# Shaping a nanobody interface against HPr

Target, the phosphocarrier protein HPr from the Terrabacteria group: MISGDVMVMNKSGLHARPAAMLVKTASDYKSTVNIEFNGRKGNAKSIIAVLALGVNNGARIKVSVDGEDEQAAFDAIIKLIETMKE

Starting nanobody: QVQLQESGGGLVQAGGSLRLSCAASGHTSGYNIRGWFRQAPGKEREFVGAIDWTDGDTSYADSVKDRFTISRDNAKNTVYLEMNNLKPEDTAVYYCAAFRADIDSGLDPDKLFYWGQGTQVTVSS

Co-folded model of the target and the binder:
Amino acid sequence: MISGDVMVMNKSGLHARPAAMLVKTASDYKSTVNIEFNGRKGNAKSIIAVLALGVNNGARIKVSVDGEDEQAAFDAIIKLIETMKE
Amino acid sequence: QVQLQESGGGLVQAGGSLRLSCAASGHTSGYNIRGWFRQAPGKEREFVGAIDWTDGDTSYADSVKDRFTISRDNAKNTVYLEMNNLKPEDTAVYYCAAFRADIDSGLDPDKLFYWGQGTQVTVSS
């Protein structure tokens, strides 16, 4: 299991298109991917769970990945979040 | 393609209620996450709530929990947002959305979700 914090700095946060792209990316991996924000935890492979977290611009979130491809999944998710432009 | 048509917006006094409707048409198969977003002037569009069409499970933003209820009518391919105890802070354009339930790397990024045109809700104090 790998976990780490990341700042969500894109304008819209994890809403709509950024959230859908996160789900799309996480779904490439066999590992379990979770996002934690303000004491709430959501499955990053579920669009409704990601949207319900309410992650806005400027939020600090925790990404947790557990599985056989966890390092690759973690790196991809962090890179996606750090490079989102919307 | 999915087409979404919102209706039911309007002006209401604080403490009042409104019910929004969103009728879906077109190729709606697989777009089973149906929900509502809102956009206040000068702000980004934000999540309000959604229903998973297959099992009826709902999720809501914390700011509207216990005041807003999402329901569906399968025969009409329509989702509803019942808004109670409205506050001036709820003033926004409300958009219906439909998302693919099975988002994976093979899906075209331009087909992950669709928006309706929006309906204005104004809550006066």

The site is mostly helical. The target's A16, A20, M21, V23, I47, I48, L51 and A52 form a hydrophobic surface, bordered by polar residues including K11, R17, K24, S27, D28 and R40. The nanobody meets it mainly with CDR3 and framework side chains. Numbering is sequential along each chain.

All structures are computed rather than measured, as is every verdict on whether a change strengthens, weakens or preserves binding. Each mutant is built on and compared with the parent sequence, meaning the best design so far.

## CDR3 and the target's helices

The first mutant changes A to D at position 101 in CDR3, where the alanine has no consistent contact with the target. With this change, predicted binding holds steady, and the parent sequence stays. The aspartate finds no partner either, which probably explains why its charge matters so little.

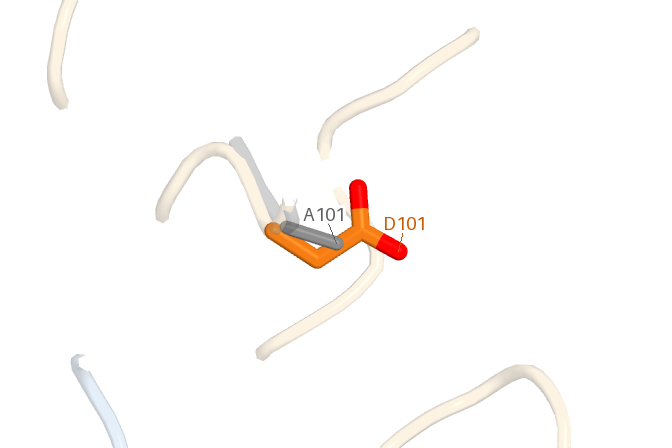
A to D at position 101, old side chain gray and new one orange, with no target residue (blue in close-ups) near enough to draw. Here and below, any dashes link polar atoms that lie close in one sampled model; a bond that most other predictions lack is treated as absent in the text.

Next is L to V at position 112, a CDR3 residue resting against the target's A20. The change seems to hurt predicted binding and is set aside. Valine still reaches A20, and binder P109 settles against target R17, but the binder's E44 and F99 fit less closely against target K11 and A16, and its I103 loses a backbone hydrogen bond to target S27. The shorter side chain may alter how the loop sits.

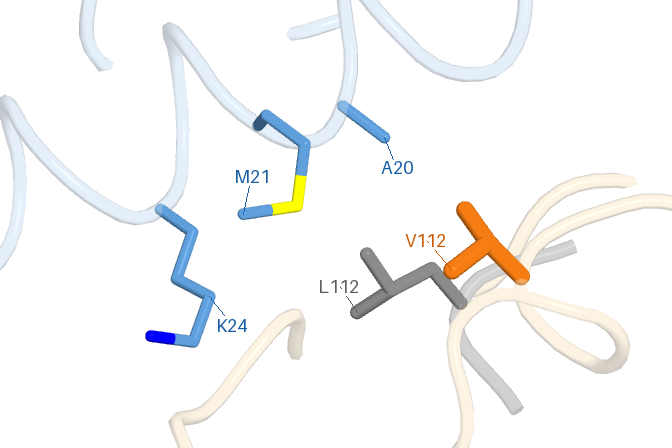
L to V at position 112, beside target A20, M21 and K24.

F to L at position 99 replaces a CDR3 ring that lies against target A16, I47 and L51. One would expect this mutant to bind far more weakly than the parent sequence, which stays. Leucine only grazes I47, and binder I103 loses its hold on target I47 and S27. A smaller, branched side chain apparently cannot cover the surface that the flat ring spans.

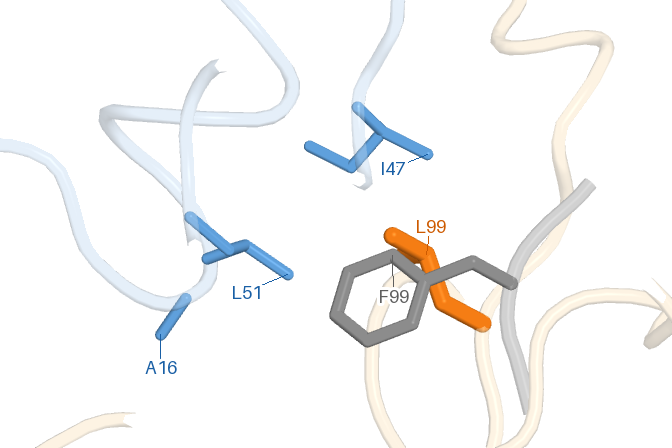
F to L at position 99, with target A16, I47 and L51.

The next mutant combines R to P at position 100 with P to I at position 109. Binder R100 only brushes target I47, while P109 touches target K24 and forms a backbone hydrogen bond with target R17. With both changes, predicted binding improves, and this becomes the parent sequence.

I109 lies along target R17, A20 and M21, while P100 remains marginal to the interface. Binder F99 trades target A16 for I48, and binder I33 and A50 ease away from target I47 and I48. Isoleucine may bury more of the helix, and proline may stiffen the loop, but the pair shares the credit.

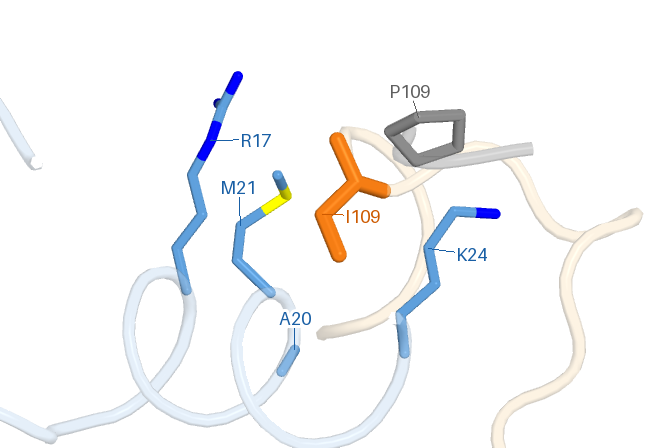
P to I at position 109, against target R17, A20, M21 and K24.

L to M at position 107 comes with F to A at position 113. Binder L107 skims target K24, and F113 covers target A16. The pair seems to hurt predicted binding badly and is dropped. The mutant has no reliable modelled position on the target, so new contacts cannot be read. Losing the ring over A16 is a plausible cause, though the methionine may contribute.

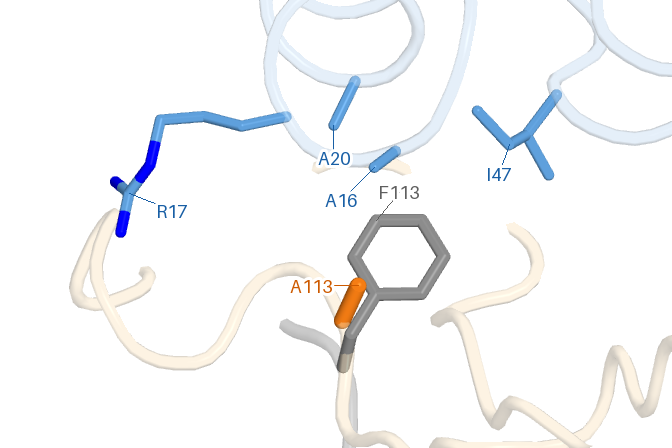
F to A at position 113, with target A16, R17, A20 and I47.

## CDR2 and the far end of CDR3

D to R at position 57 reverses a charge in CDR2, at a residue with no lasting target contact. One would expect the mutant to bind about as tightly as the parent sequence, which is retained. Arginine also stays out of the interface, suggesting that charge here has little bearing on the target.

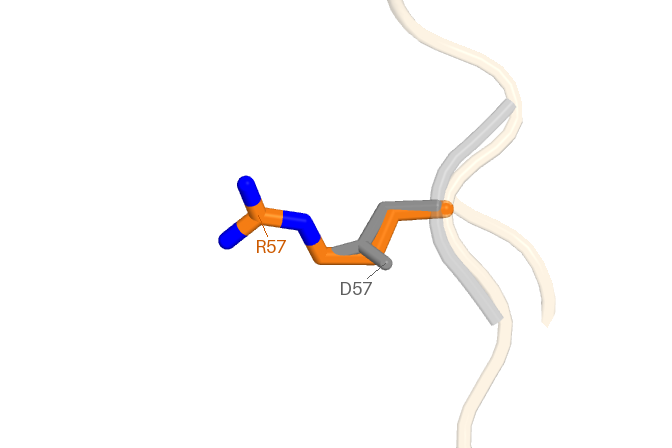
D to R at position 57, with no target residue close enough to show.

W to L at position 53 is paired with I back to P at position 109. Binder W53 has no regular partner, whereas I109 meets target R17, A20 and M21. With these changes, computed binding stays about level, and neither is adopted.

L53 makes no stable contact, P109 keeps only M21, and binder F99 and I103 lose some hydrophobic contact. These losses do not explain the even result. It hints that P100 contributes to the earlier gain, unless L53 is offsetting a cost.

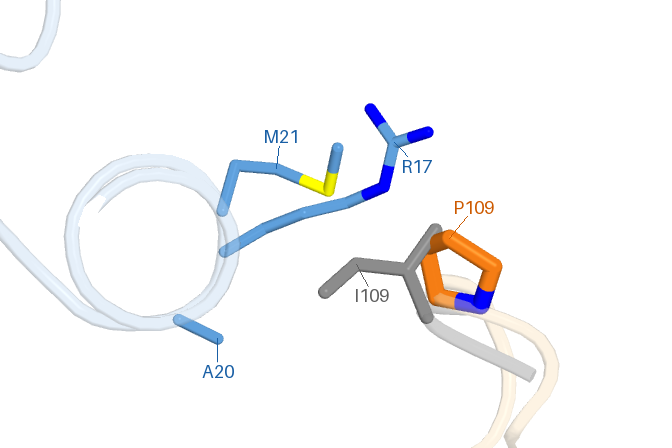
I to P at position 109, beside target R17, A20 and M21.

Another mutant joins A to P at position 50 with F to Y at position 113. Binder A50 lightly touches target I48, and F113 sits on target A16. The combination seems to do heavy damage to predicted binding and is discarded. No dependable model of the complex emerges. Proline could distort the strand leading into CDR2, or the tyrosine hydroxyl could be awkward to bury; the effects cannot be separated.

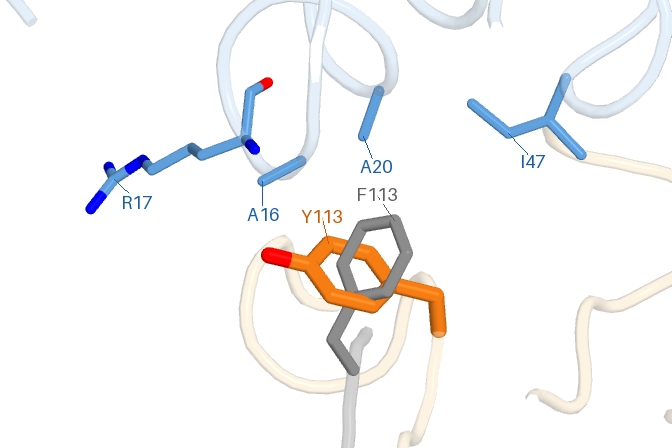
F to Y at position 113, with target A16, R17, A20 and I47.

## The aromatic residues of CDR3

F to A at position 99 accompanies S to W at position 105. In the parent sequence, F99 contacts target I47, I48 and L51, and S105 makes a backbone hydrogen bond with target K24. One would expect this mutant to bind much more weakly, so it is not kept.

W105 leans on target K24 and D28 and hydrogen-bonds to D28, but A99 loses touch with the target. Binder F113 picks up target I47 and L51, while binder I103 and I109 both leave target A20. New contact at the polar edge probably cannot repay a gap over the hydrophobic centre.

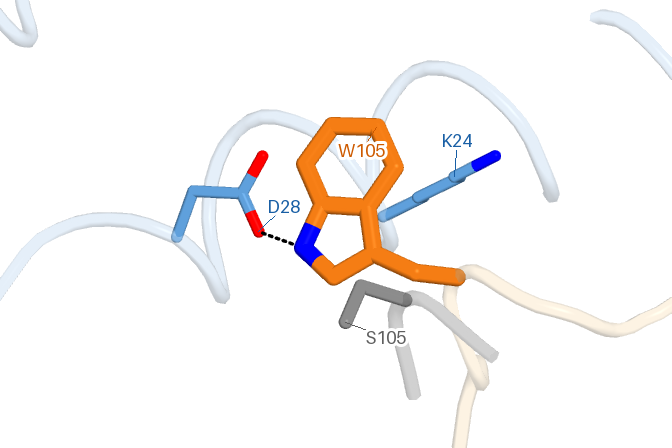
S to W at position 105, next to target K24 and D28.

F to W at position 99, on its own, enlarges the ring facing target I47, I48 and L51. With tryptophan, predicted binding weakens sharply, and F99 stays. The nanobody can no longer be placed with any certainty. Since leucine also fares poorly, the position seems to depend on phenylalanine's particular size and shape.

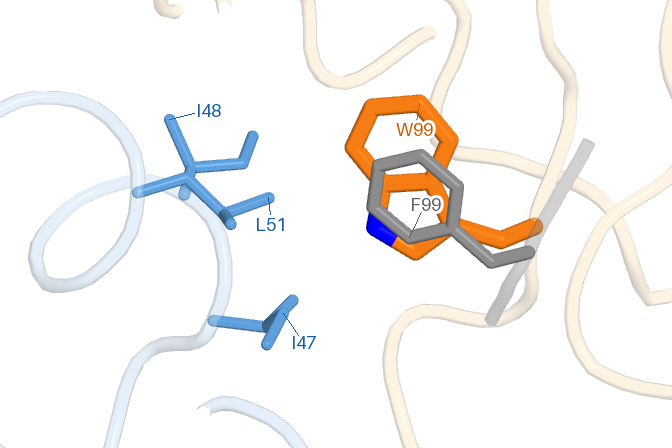
F to W at position 99, with target I47, I48 and L51.

F to L at position 99 and F to Y at position 113 now come together, altering both the ring on target I47, I48 and L51 and the ring on target A16. The double change seems to hurt greatly in the prediction and is rejected.

L99 retains only I47. Y113 still covers A16 and adds a hydrogen bond to its backbone, so tyrosine can apparently fit. The leucine, already costly alone in an earlier parent sequence, is the likelier cause.

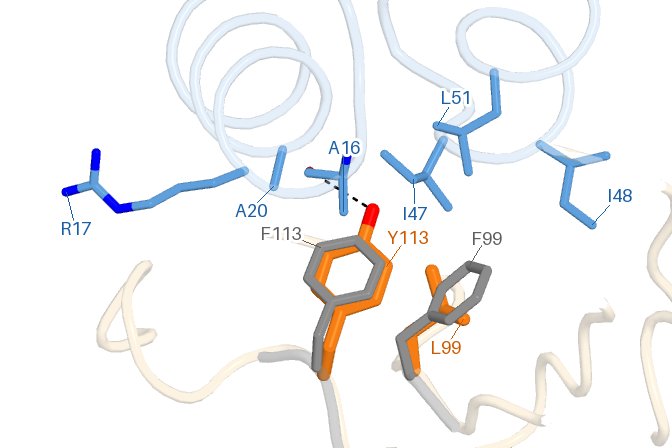
F to Y at position 113 and F to L at position 99, among target A16, R17, A20, I47, I48 and L51.

P to L at position 100 is combined with F to D at position 113. Binder P100 has glancing contact with target I47, and F113 rests on target A16. One would expect far weaker binding than for the parent sequence, which stands. No trustworthy bound arrangement is found. Aspartate would put a charge against a nonpolar surface, and removing proline may loosen the loop, so either could be responsible.

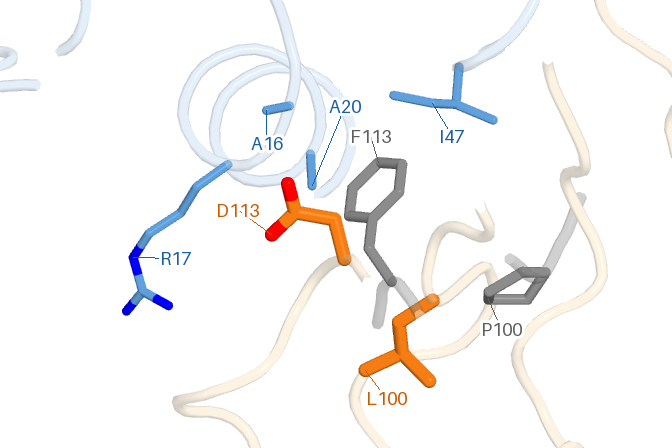
F to D at position 113 and P to L at position 100, with target A16, R17, A20 and I47.

## Around the target's A20

D to N at position 55 comes with L to V at position 112. Binder D55, in CDR2, has no persistent target contact, and L112 now only just reaches target A20. With this pair, predicted binding improves, and both changes enter the parent sequence.

N55 stays clear of the target, while V112 sits snugly on A20. Binder S105 gains a hydrogen bond to target D28, although binder E44 loses its salt bridge to target K11. The same valine is unfavorable in the starting design, so either it suits the loop containing P100 and I109 better, or removing the charge at position 55 supplies the benefit.

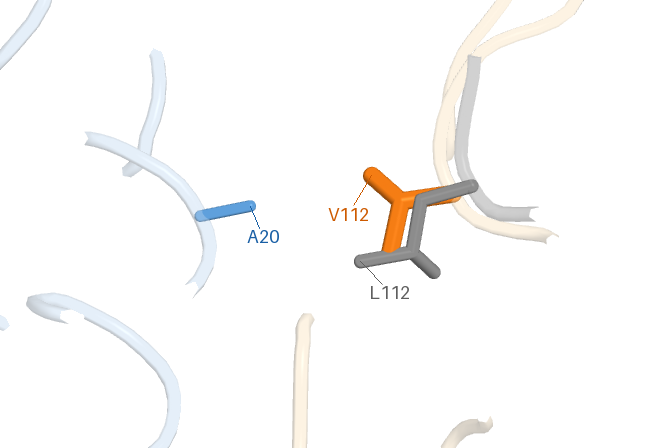
L to V at position 112, facing target A20.

I to R at position 103 is tried with F to G at position 113. Binder I103 nestles among target A20, V23, K24 and I47, with a backbone hydrogen bond to S27, and binder F113 covers target A16. These changes seem to hurt predicted binding severely and are not carried forward. The modelled complex is too uncertain to show contacts. Arginine would bring charge into a largely hydrophobic recess and glycine would remove a ring, and either might be enough.

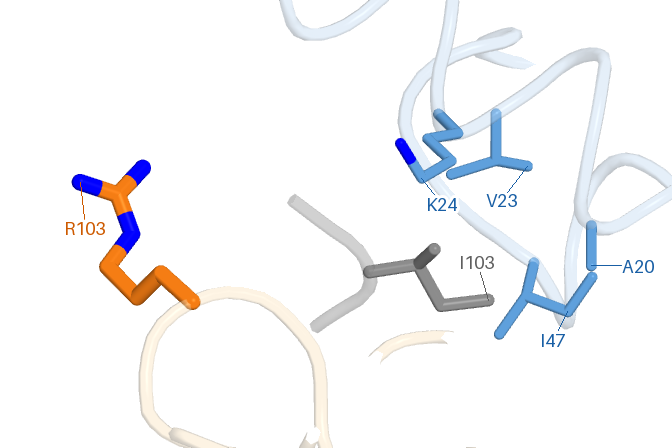
I to R at position 103, laid onto the parent sequence's pose, with target A20, V23, K24 and I47.

## CDR1 and the charged rim

I to Y at position 33 alters a CDR1 residue that currently touches target I48. One would expect this mutant to bind more tightly, and it becomes the parent sequence. Tyrosine spans target I47 and I48, and binder F47 and S59 also close onto I48. The broader ring probably completes the cover over this hydrophobic ridge.

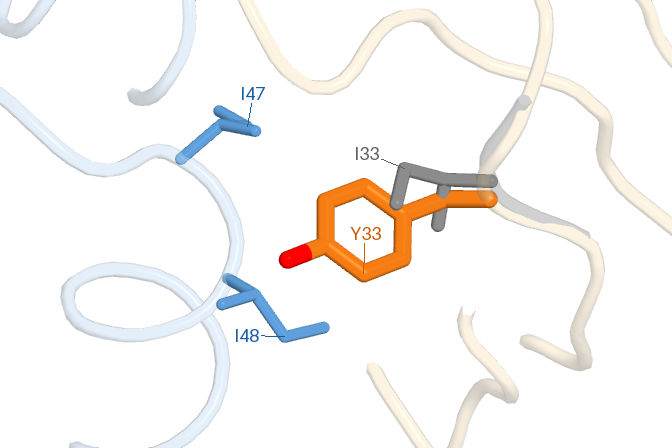
I to Y at position 33, against target I47 and I48.

D to G at position 110 removes the CDR3 side chain that forms a salt bridge with target R17. With glycine, predicted binding is essentially unchanged, and the parent sequence keeps D110. G110 makes only faint contact with R17. The salt bridge may be worth little overall, as is common where water competes for both charges.

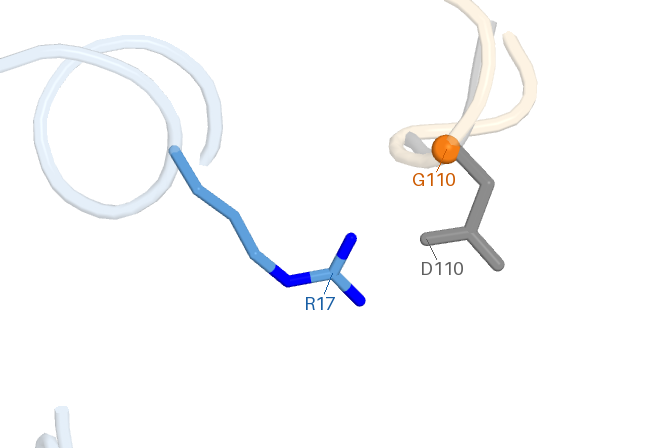
D to G at position 110, beside target R17.

D to A at position 104 trims a CDR3 residue that skirts target K24 and S27. The change seems to do little to predicted binding and is not adopted. Alanine still brushes K24, while binder I103 loses its backbone hydrogen bond to S27. Neither that bond nor the charge appears essential here.

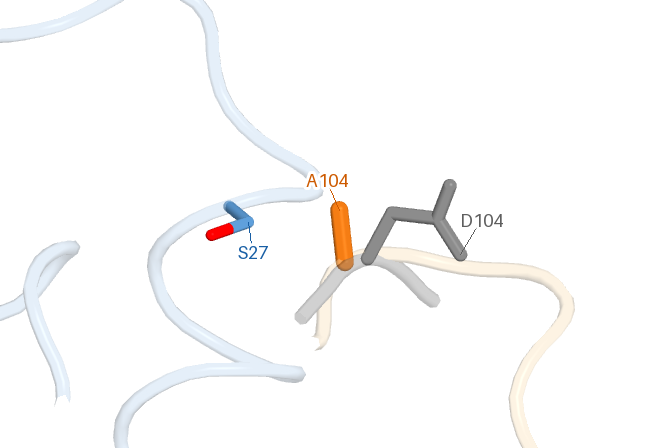
D to A at position 104, near target S27.

## The whole interface

The best design carries I to Y at position 33, D to N at position 55, R to P at position 100, P to I at position 109 and L to V at position 112. Its predicted binding is far better than the starting design's, and its interface is modelled with confidence.

Final sequence: QVQLQESGGGLVQAGGSLRLSCAASGHTSGYNYRGWFRQAPGKEREFVGAIDWTNGDTSYADSVKDRFTISRDNAKNTVYLEMNNLKPEDTAVYYCAAFPADIDSGLDIDKVFYWGQGTQVTVSS

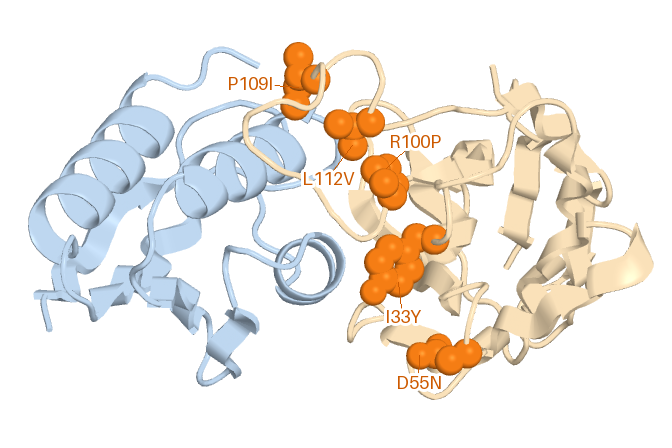
The final complex, with the target pale blue, the binder pale orange and side chains that differ from the start as orange spheres.

The predictions favor a binder that covers the target's I47, I48 and L51 with well-fitted aromatic rings. Phenylalanine at binder position 99 is the clearest preference, tyrosine improves on isoleucine at 33, and framework F37 and F47 complete the cluster. Along the target helix from A16 to K24, the favored design uses hydrophobic side chains: I103, I109, V112, F113 and W115. Support for these individually is less direct, because positions 103, 109 and 113 are changed only in pairs, the result at 112 depends on context, and W115 is untested.

The predictions argue against shrinking or enlarging F99 and, more tentatively, against replacing F113 or putting a charge at position 103. They are largely indifferent to the charge changes tried at binder positions 57, 101, 104 and 110. For this target, they favor getting the hydrophobic fit in place before adding polar contacts at the rim.